The starting design is a nanobody that sits against a largely helical surface of its target, a DUF86 domain-containing protein. Every structure and every effect on binding described here comes from computation rather than experiment.

Target: MSKRDYRDSLLDIWREIKHIEQFSASVDYEELIEDEKTLYAIVRCFEVIGEAAKNIPEEIKEKYCQIPWKDMAGMRDKLIHEYFGVDHEILWETIKQQIPRLKMAYLKLLEDYKLKEFSI

Starting nanobody: EVQLVESGGGLVKPGGSLRLSCAASGFTFSDYRMAWFRQAPGKEREFVSAIGLVGKTYYADSVKGRFTISRDNAKNSLYLQMNSLRAEDTAVYYCARADWGFFNVGSEIYYYWGQGTLVTVSS

Predicted structure:
């Protein structure tokens, strides 16, 4: 079960964090919301993060409790249930406020599990 | 260190108005979603209003049309203009800053709170 190994899920989360950072780099709010292709790509990144977070063992989630695992796992449902489309201001806030903090917290986890060498 | 200090509370008659202020320090104010909550005696703390990074505003149904949230990023200040006040608006009002959310906008993402300012609406 190569794709479902929890270590694969840890790396999937890391990869998509970096994609969100890359796709949103050097743009302001207005530029981002007018770029439908990039918006869809970023929403997909969040969906992958959310699904991968469900596969992380509770032991790991407890050790790194500063990472909001429950919110990450639930965000696909919020994207679908709360709007017919994506709420752009909430998406922007998540990208600008949450992703940088998640990235920094996640680097420690990658080092502890010796996964940094597989990060892109 | 994050500090939020509310002011502007007081006693006001029904139908009256008050303007609450929240002075923020210890963080880059413009980077954060900010909110007002209130707690009446014997009740749970409840959401009143929020304002996001690009200025979109959110209101509880009970205050829509009567309350206006605003922010002044240059002064690191959050405001709540309360008009047409009612007895049920009597509460301690709290300024709050959001933290972790990931599309969650509920009260559980607000980890930093001021000490509150009392608003009493009475004849």

Numbering is sequential along each chain, with no antibody scheme. The binder's CDR3 lays Trp100, Phe102 and Phe103 across a mostly nonpolar patch that includes target Phe46, Pro68, Met72, Met75 and Leu79. Binder Arg33, Lys56 and Asp99 form salt bridges with target Glu93, Asp87 and Arg101, respectively. Each mutant is compared with the reference, the best design so far.

Q: Binder Gly101 makes a backbone hydrogen bond to target Gln98, Phe102 covers the area around target Met72, and Phe103 that around Phe46 and Leu79. Do Gly101Gln, Phe102Leu and Phe103Leu together leave binding unchanged?

A: No, predicted binding goes up, and this mutant becomes the reference. Gln101 adds hydrogen bonds to target Glu93 and Thr94. Both leucines stay on the nonpolar patch, and Leu103 gains a backbone bond to Thr94, although binder Asn104 loses its bond to target Asp71. Smaller side chains may let the loop settle better, but this mutant cannot apportion the credit.

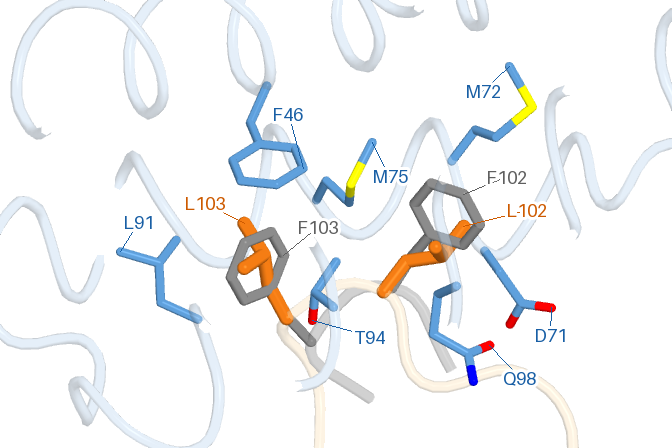
Phe102Leu and Phe103Leu beside target Phe46, Met72, Met75 and Thr94, with old side chains gray, new ones orange and target residues blue. Throughout, dashed lines are the polar contacts of just the one model drawn; the text goes by what most predictions agree on, which may be fewer bonds.

Q: Binder Trp100 rests against target Pro68, Asp71, Arg101 and Leu102. Does Trp100Met sacrifice binding strength?

A: Yes, much of the predicted strength is sacrificed, so tryptophan stays. The mutant cannot be placed reliably on the target. A thin, flexible methionine probably cannot replace the broad indole ring.

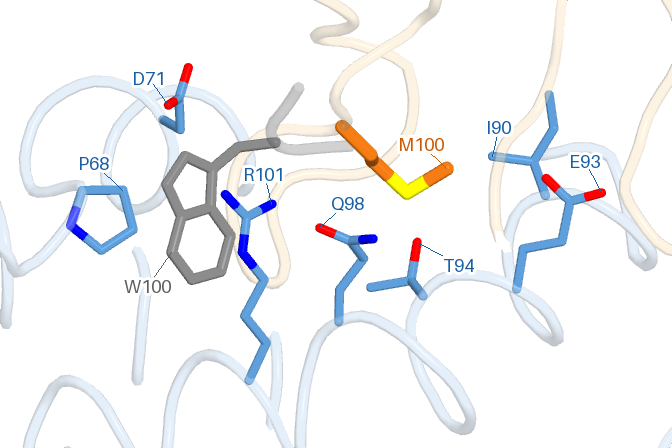
Trp100Met, laid onto the reference pose, near target Pro68, Asp71 and Arg101.

Q: In CDR2, Leu53 touches target Glu93 and Gln97, with a backbone bond to Glu93, while CDR3's Tyr111 has no steady contact. Do Leu53Ile and Tyr111Lys compromise recognition of the target?

A: No, modelled recognition improves, and both edits join the reference. Ile53 keeps the same contacts, and Lys111 finds no steady partner. Binder Arg97 now lies near target Arg101, a pairing of like charges that would normally be unfavorable. The contacts do not explain the gain.

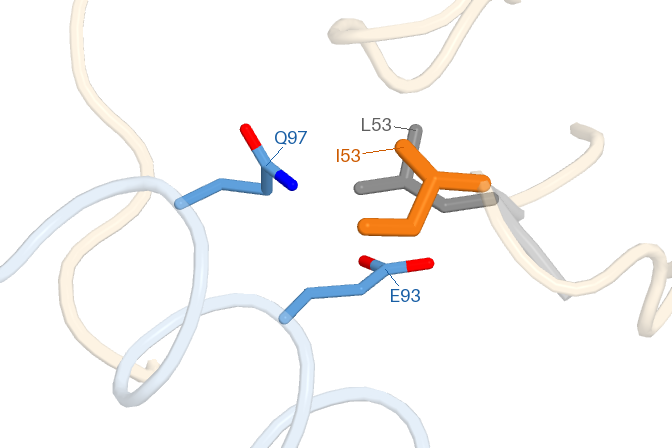
Leu53Ile beside target Glu93 and Gln97.

Q: Ile109 in CDR3 makes no lasting contact with the target. So if I introduce Ile109Thr, does binding go down?

A: Yes, it is predicted to drop sharply, and the reference stands. Thr109 also stays off the target, but binder Gln101 loses its backbone bond to target Gln98. Isoleucine may support the loop's shape in a way the smaller, polar threonine cannot.

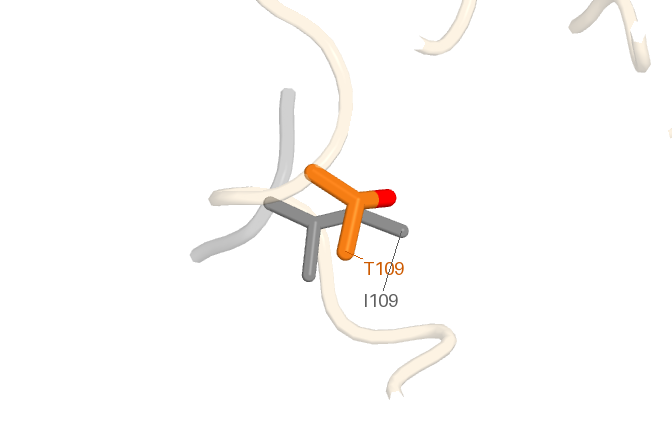
Ile109Thr, with no target residue close enough to be drawn.

Q: Binder Val54 touches target Glu89, Trp100 lies against Pro68 and Arg101, and Leu103 meets Phe46, Met75 and Leu79. How's binding affected by Val54Leu, Trp100Phe and Leu103Phe?

A: Very negatively, by the prediction, and none is kept. No dependable pose emerges. Shrinking the ring at 100 while enlarging the other two side chains may spoil the fit, but their effects cannot be separated.

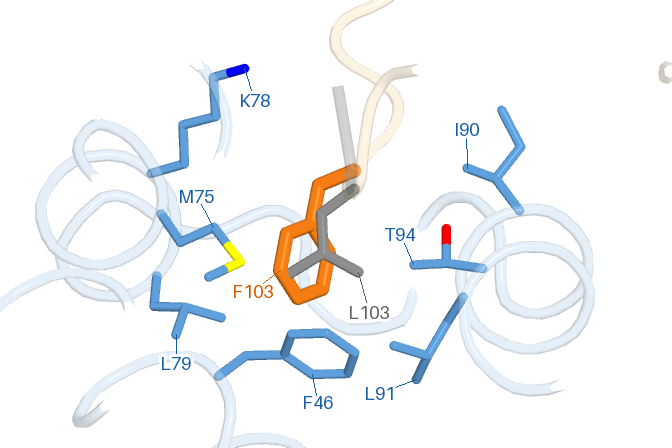
Leu103Phe among target Phe46, Met75, Leu79 and Leu91.

Q: Binder Gly52 only grazes target Glu89 and Glu93, Asp99 pairs with Arg101, and Leu102 sits against Asp71, Met72, Met75 and Gln98. Do Gly52Met, Asp99Ile and Leu102Val leave binding unchanged?

A: No, computed binding goes far down, leaving the reference as it was. The pose is uncertain. Isoleucine cannot form the salt bridge, valine has less reach than leucine, and methionine adds bulk where there was no side chain. Any of these could contribute.

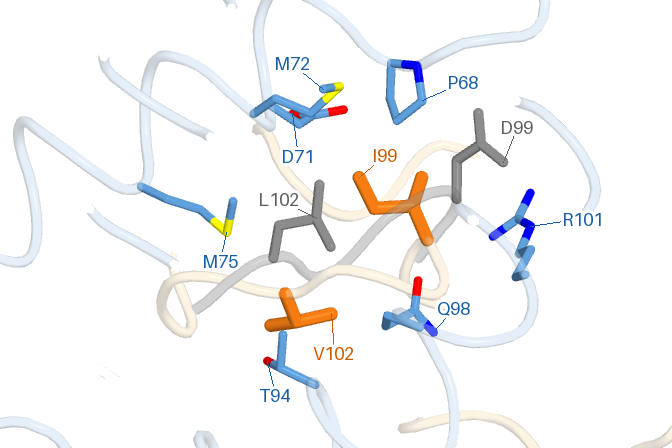
Leu102Val and Asp99Ile, laid onto the reference pose, near target Met72, Met75 and Arg101.

Q: Binder Trp100 covers the Pro68 side of the target patch, and Leu103 the Phe46 side. With Val54 left alone, do Trp100Phe and Leu103Phe sacrifice binding strength?

A: Yes, predicted strength falls steeply, and the pair is discarded. Again there is no trustworthy pose, so Val54Leu was not needed for the earlier loss. Keeping both positions hydrophobic seems insufficient without a matching shape.

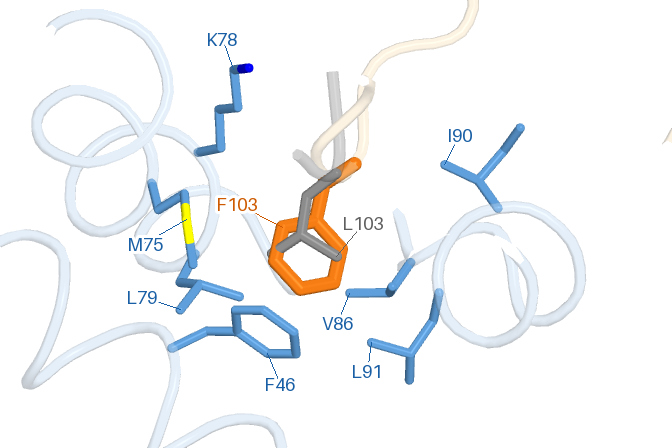
Leu103Phe beside target Phe46, Met75, Val86 and Ile90.

Q: Binder Gly52 lies at the edge of target Glu89 and Glu93, and Val54 touches Glu89 and makes a backbone bond to it. Do Gly52Lys and Val54Lys compromise recognition of the target?

A: Yes, modelled recognition is badly compromised, and neither edit is kept. The mutant finds no convincing placement. Lysines look attractive beside glutamates, but there may be too little room for them, especially at 52, where methionine was also part of a large loss.

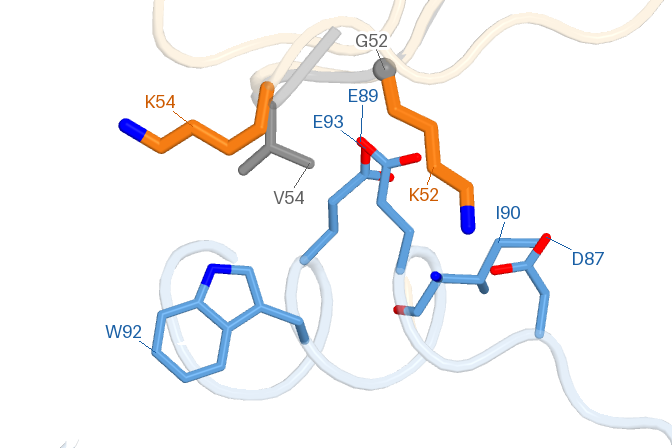
Gly52Lys and Val54Lys, laid onto the reference pose, near target Asp87, Glu89 and Glu93.

Q: Ala98, near the start of CDR3, has no steady target contact. So if I introduce Ala98Pro, does binding go down?

A: No, predicted binding goes up, making this the new reference. Proline has no steady contact either, but binder Arg33 now presses against target Glu93, and binder Asn104 against target Lys78. Proline restricts the backbone and may hold the loop in a suitable shape.

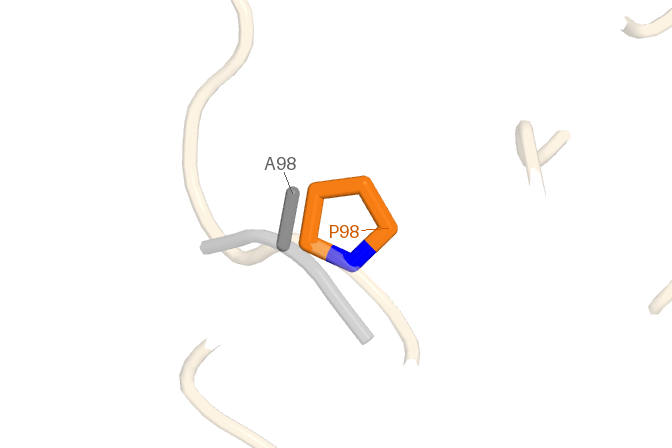
Ala98Pro, with no target residue near enough to show.

Q: Asp31 in CDR1 leans on target Gln97. How's binding affected by Asp31Glu?

A: It isn't, really, as far as the prediction goes, so aspartate stays. Glutamate touches the same Gln97 and carries the same charge, and its extra length appears to add little.

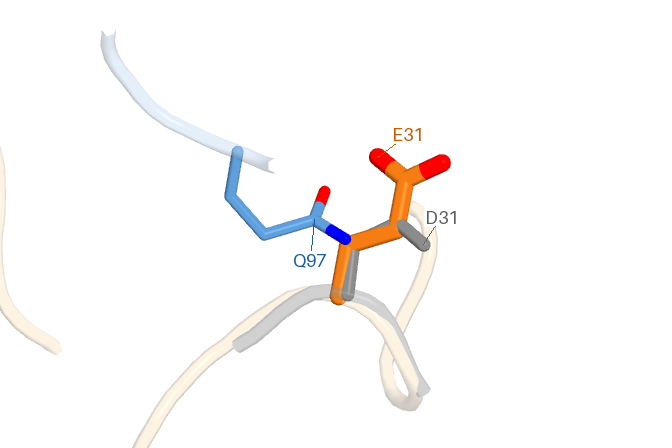
Asp31Glu beside target Gln97.

Q: Binder Lys56 has a salt bridge to target Asp87 and a backbone bond to Glu89, while Trp100 and Leu103 occupy the nonpolar patch. Do Lys56Arg, Trp100Phe and Leu103Phe leave binding unchanged?

A: No, expected binding goes down heavily, and the reference holds. There is no reliable pose to inspect. The two phenylalanines already gave a large loss without Lys56Arg, so this says little about arginine except that it does not rescue them.

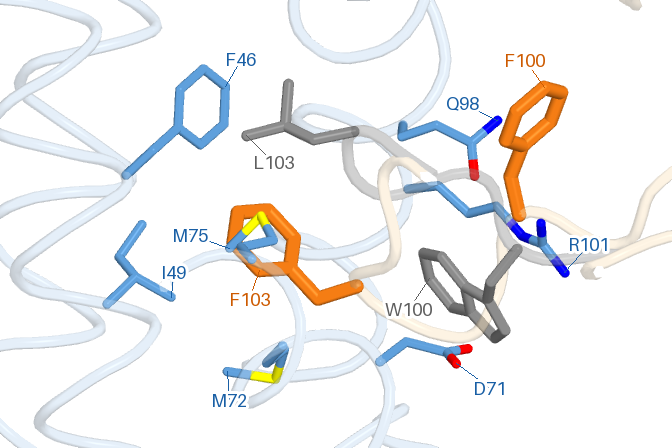
Trp100Phe and Leu103Phe, laid onto the reference pose, near target Phe46, Met75 and Arg101.

Q: Binder Asp31 still touches target Gln97. Does Asp31Asn sacrifice binding strength?

A: No, computed strength is about preserved, and the reference is unchanged. Asparagine keeps the contact and adds a hydrogen bond to Gln97, which may merely replace one to water. The negative charge seems dispensable here.

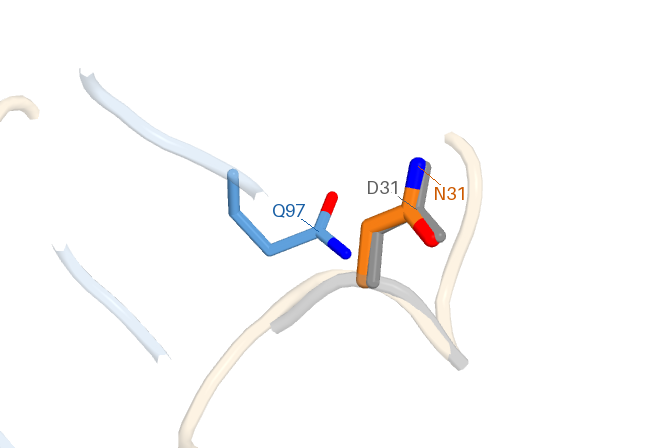
Asp31Asn beside target Gln97.

Q: Binder Leu102 nestles against target Asp71, Met72, Met75 and Gln98. Does Leu102Phe, a return to the starting residue, compromise recognition of the target?

A: Yes, predicted recognition is compromised, and leucine stays. The ring additionally reaches the target's Pro68, Thr94 and Leu102, but binder Gln101 loses its backbone bond to Thr94. The extra bulk probably shifts the neighboring backbone, at a cost that the wider contact does not repay.

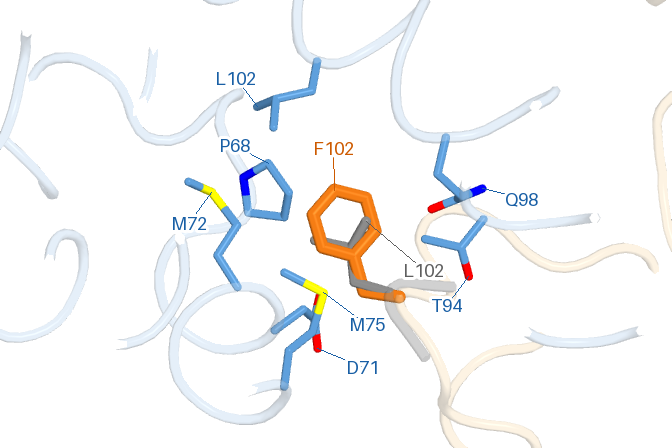
Leu102Phe among target Pro68, Met72, Met75 and Thr94.

Q: Binder Val54 touches target Tyr29 and Glu89, and binder Leu102 and Leu103 both meet target Met75. So if I introduce Val54Ala, Leu102Phe and Leu103Phe, does binding go down?

A: Yes, modelled binding drops a long way, and the edits are set aside. Both rings touch more of the target, yet the backbone bonds from binder positions 101 and 103 to Thr94 disappear. Ala54 keeps its backbone bond to Glu89 but no longer packs against it, and binder Tyr58 loses its bond to that glutamate. Disturbances in both loops may add up.

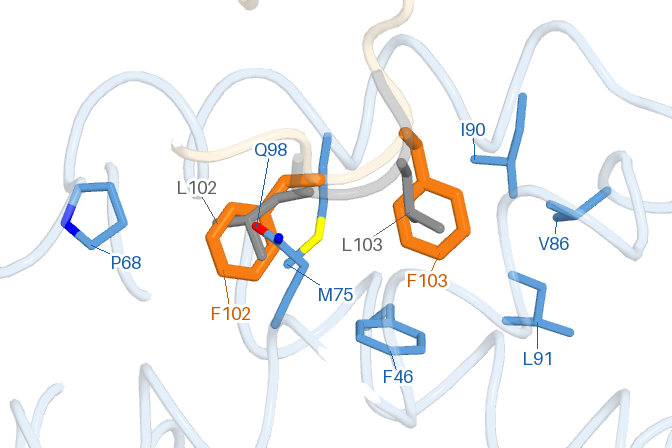
Leu102Phe and Leu103Phe near target Phe46, Pro68, Met75 and Leu91.

Q: Binder Val54 lies against target Tyr29 and Glu89, Tyr58 hydrogen-bonds to Asp87 and Glu89, and Leu102 touches Met72 and Met75. How's binding affected by Val54Ile, Tyr58Phe and Leu102Pro?

A: Negatively, by a wide predicted margin, so the reference remains. No pose can be trusted. Phenylalanine lacks tyrosine's hydrogen-bonding hydroxyl, and proline may distort the part of CDR3 that meets the target, but no single edit can be blamed.

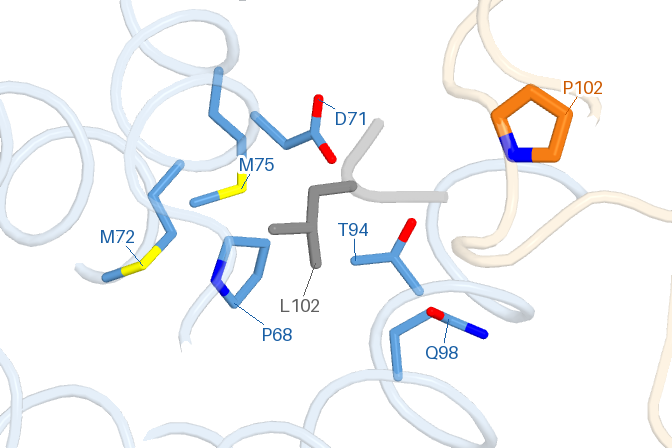
Leu102Pro, laid onto the reference pose, near target Asp71, Met72 and Met75.

The best design overall carries Leu53Ile, Ala98Pro, Gly101Gln, Phe102Leu, Phe103Leu and Tyr111Lys. It is predicted to bind far better than the start, with a confidently modelled interface.

Final nanobody: EVQLVESGGGLVKPGGSLRLSCAASGFTFSDYRMAWFRQAPGKEREFVSAIGIVGKTYYADSVKGRFTISRDNAKNSLYLQMNSLRAEDTAVYYCARPDWQLLNVGSEIYKYWGQGTLVTVSS

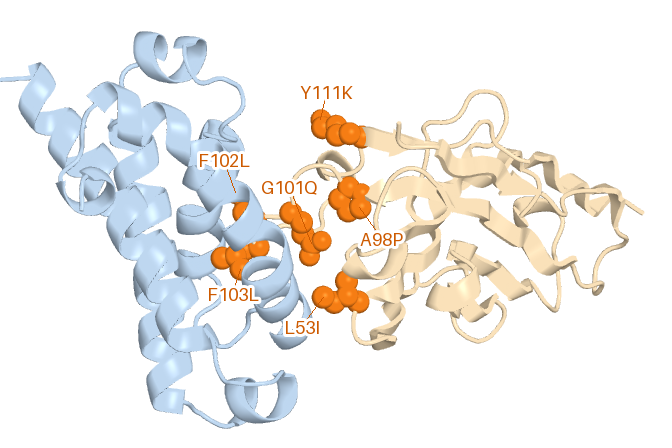
The whole final complex, with the target pale blue, the binder pale orange and side chains that differ from the start as orange spheres.

The predictions favor a binder whose CDR3 carries the interface, with a broad tryptophan at 100 against target Pro68 and Arg101, and leucines at 102 and 103 around Met75. Glutamine at 101 and aspartate at 99 supply polar links to target Glu93, Thr94, Gln98 and Arg101. Single edits support the choices at 100 and 102, while the others rest on combinations. Proline at 98 and isoleucine at 109 are favored too, probably for shaping the loop.

Facing the acidic target residues Asp87, Glu89 and Glu93, the favored design keeps positive Arg33 and Lys56, the hydroxyl of Tyr58, compact Val54 and tiny Gly52. Binder position 31 accepts aspartate, glutamate or asparagine. The predictions argue against a smaller side chain at 100, phenylalanine at 102 and, less certainly, phenylalanine at 103 or long side chains at 52. They favor a fit that preserves the backbone bonds to target Thr94 over one that simply touches more surface.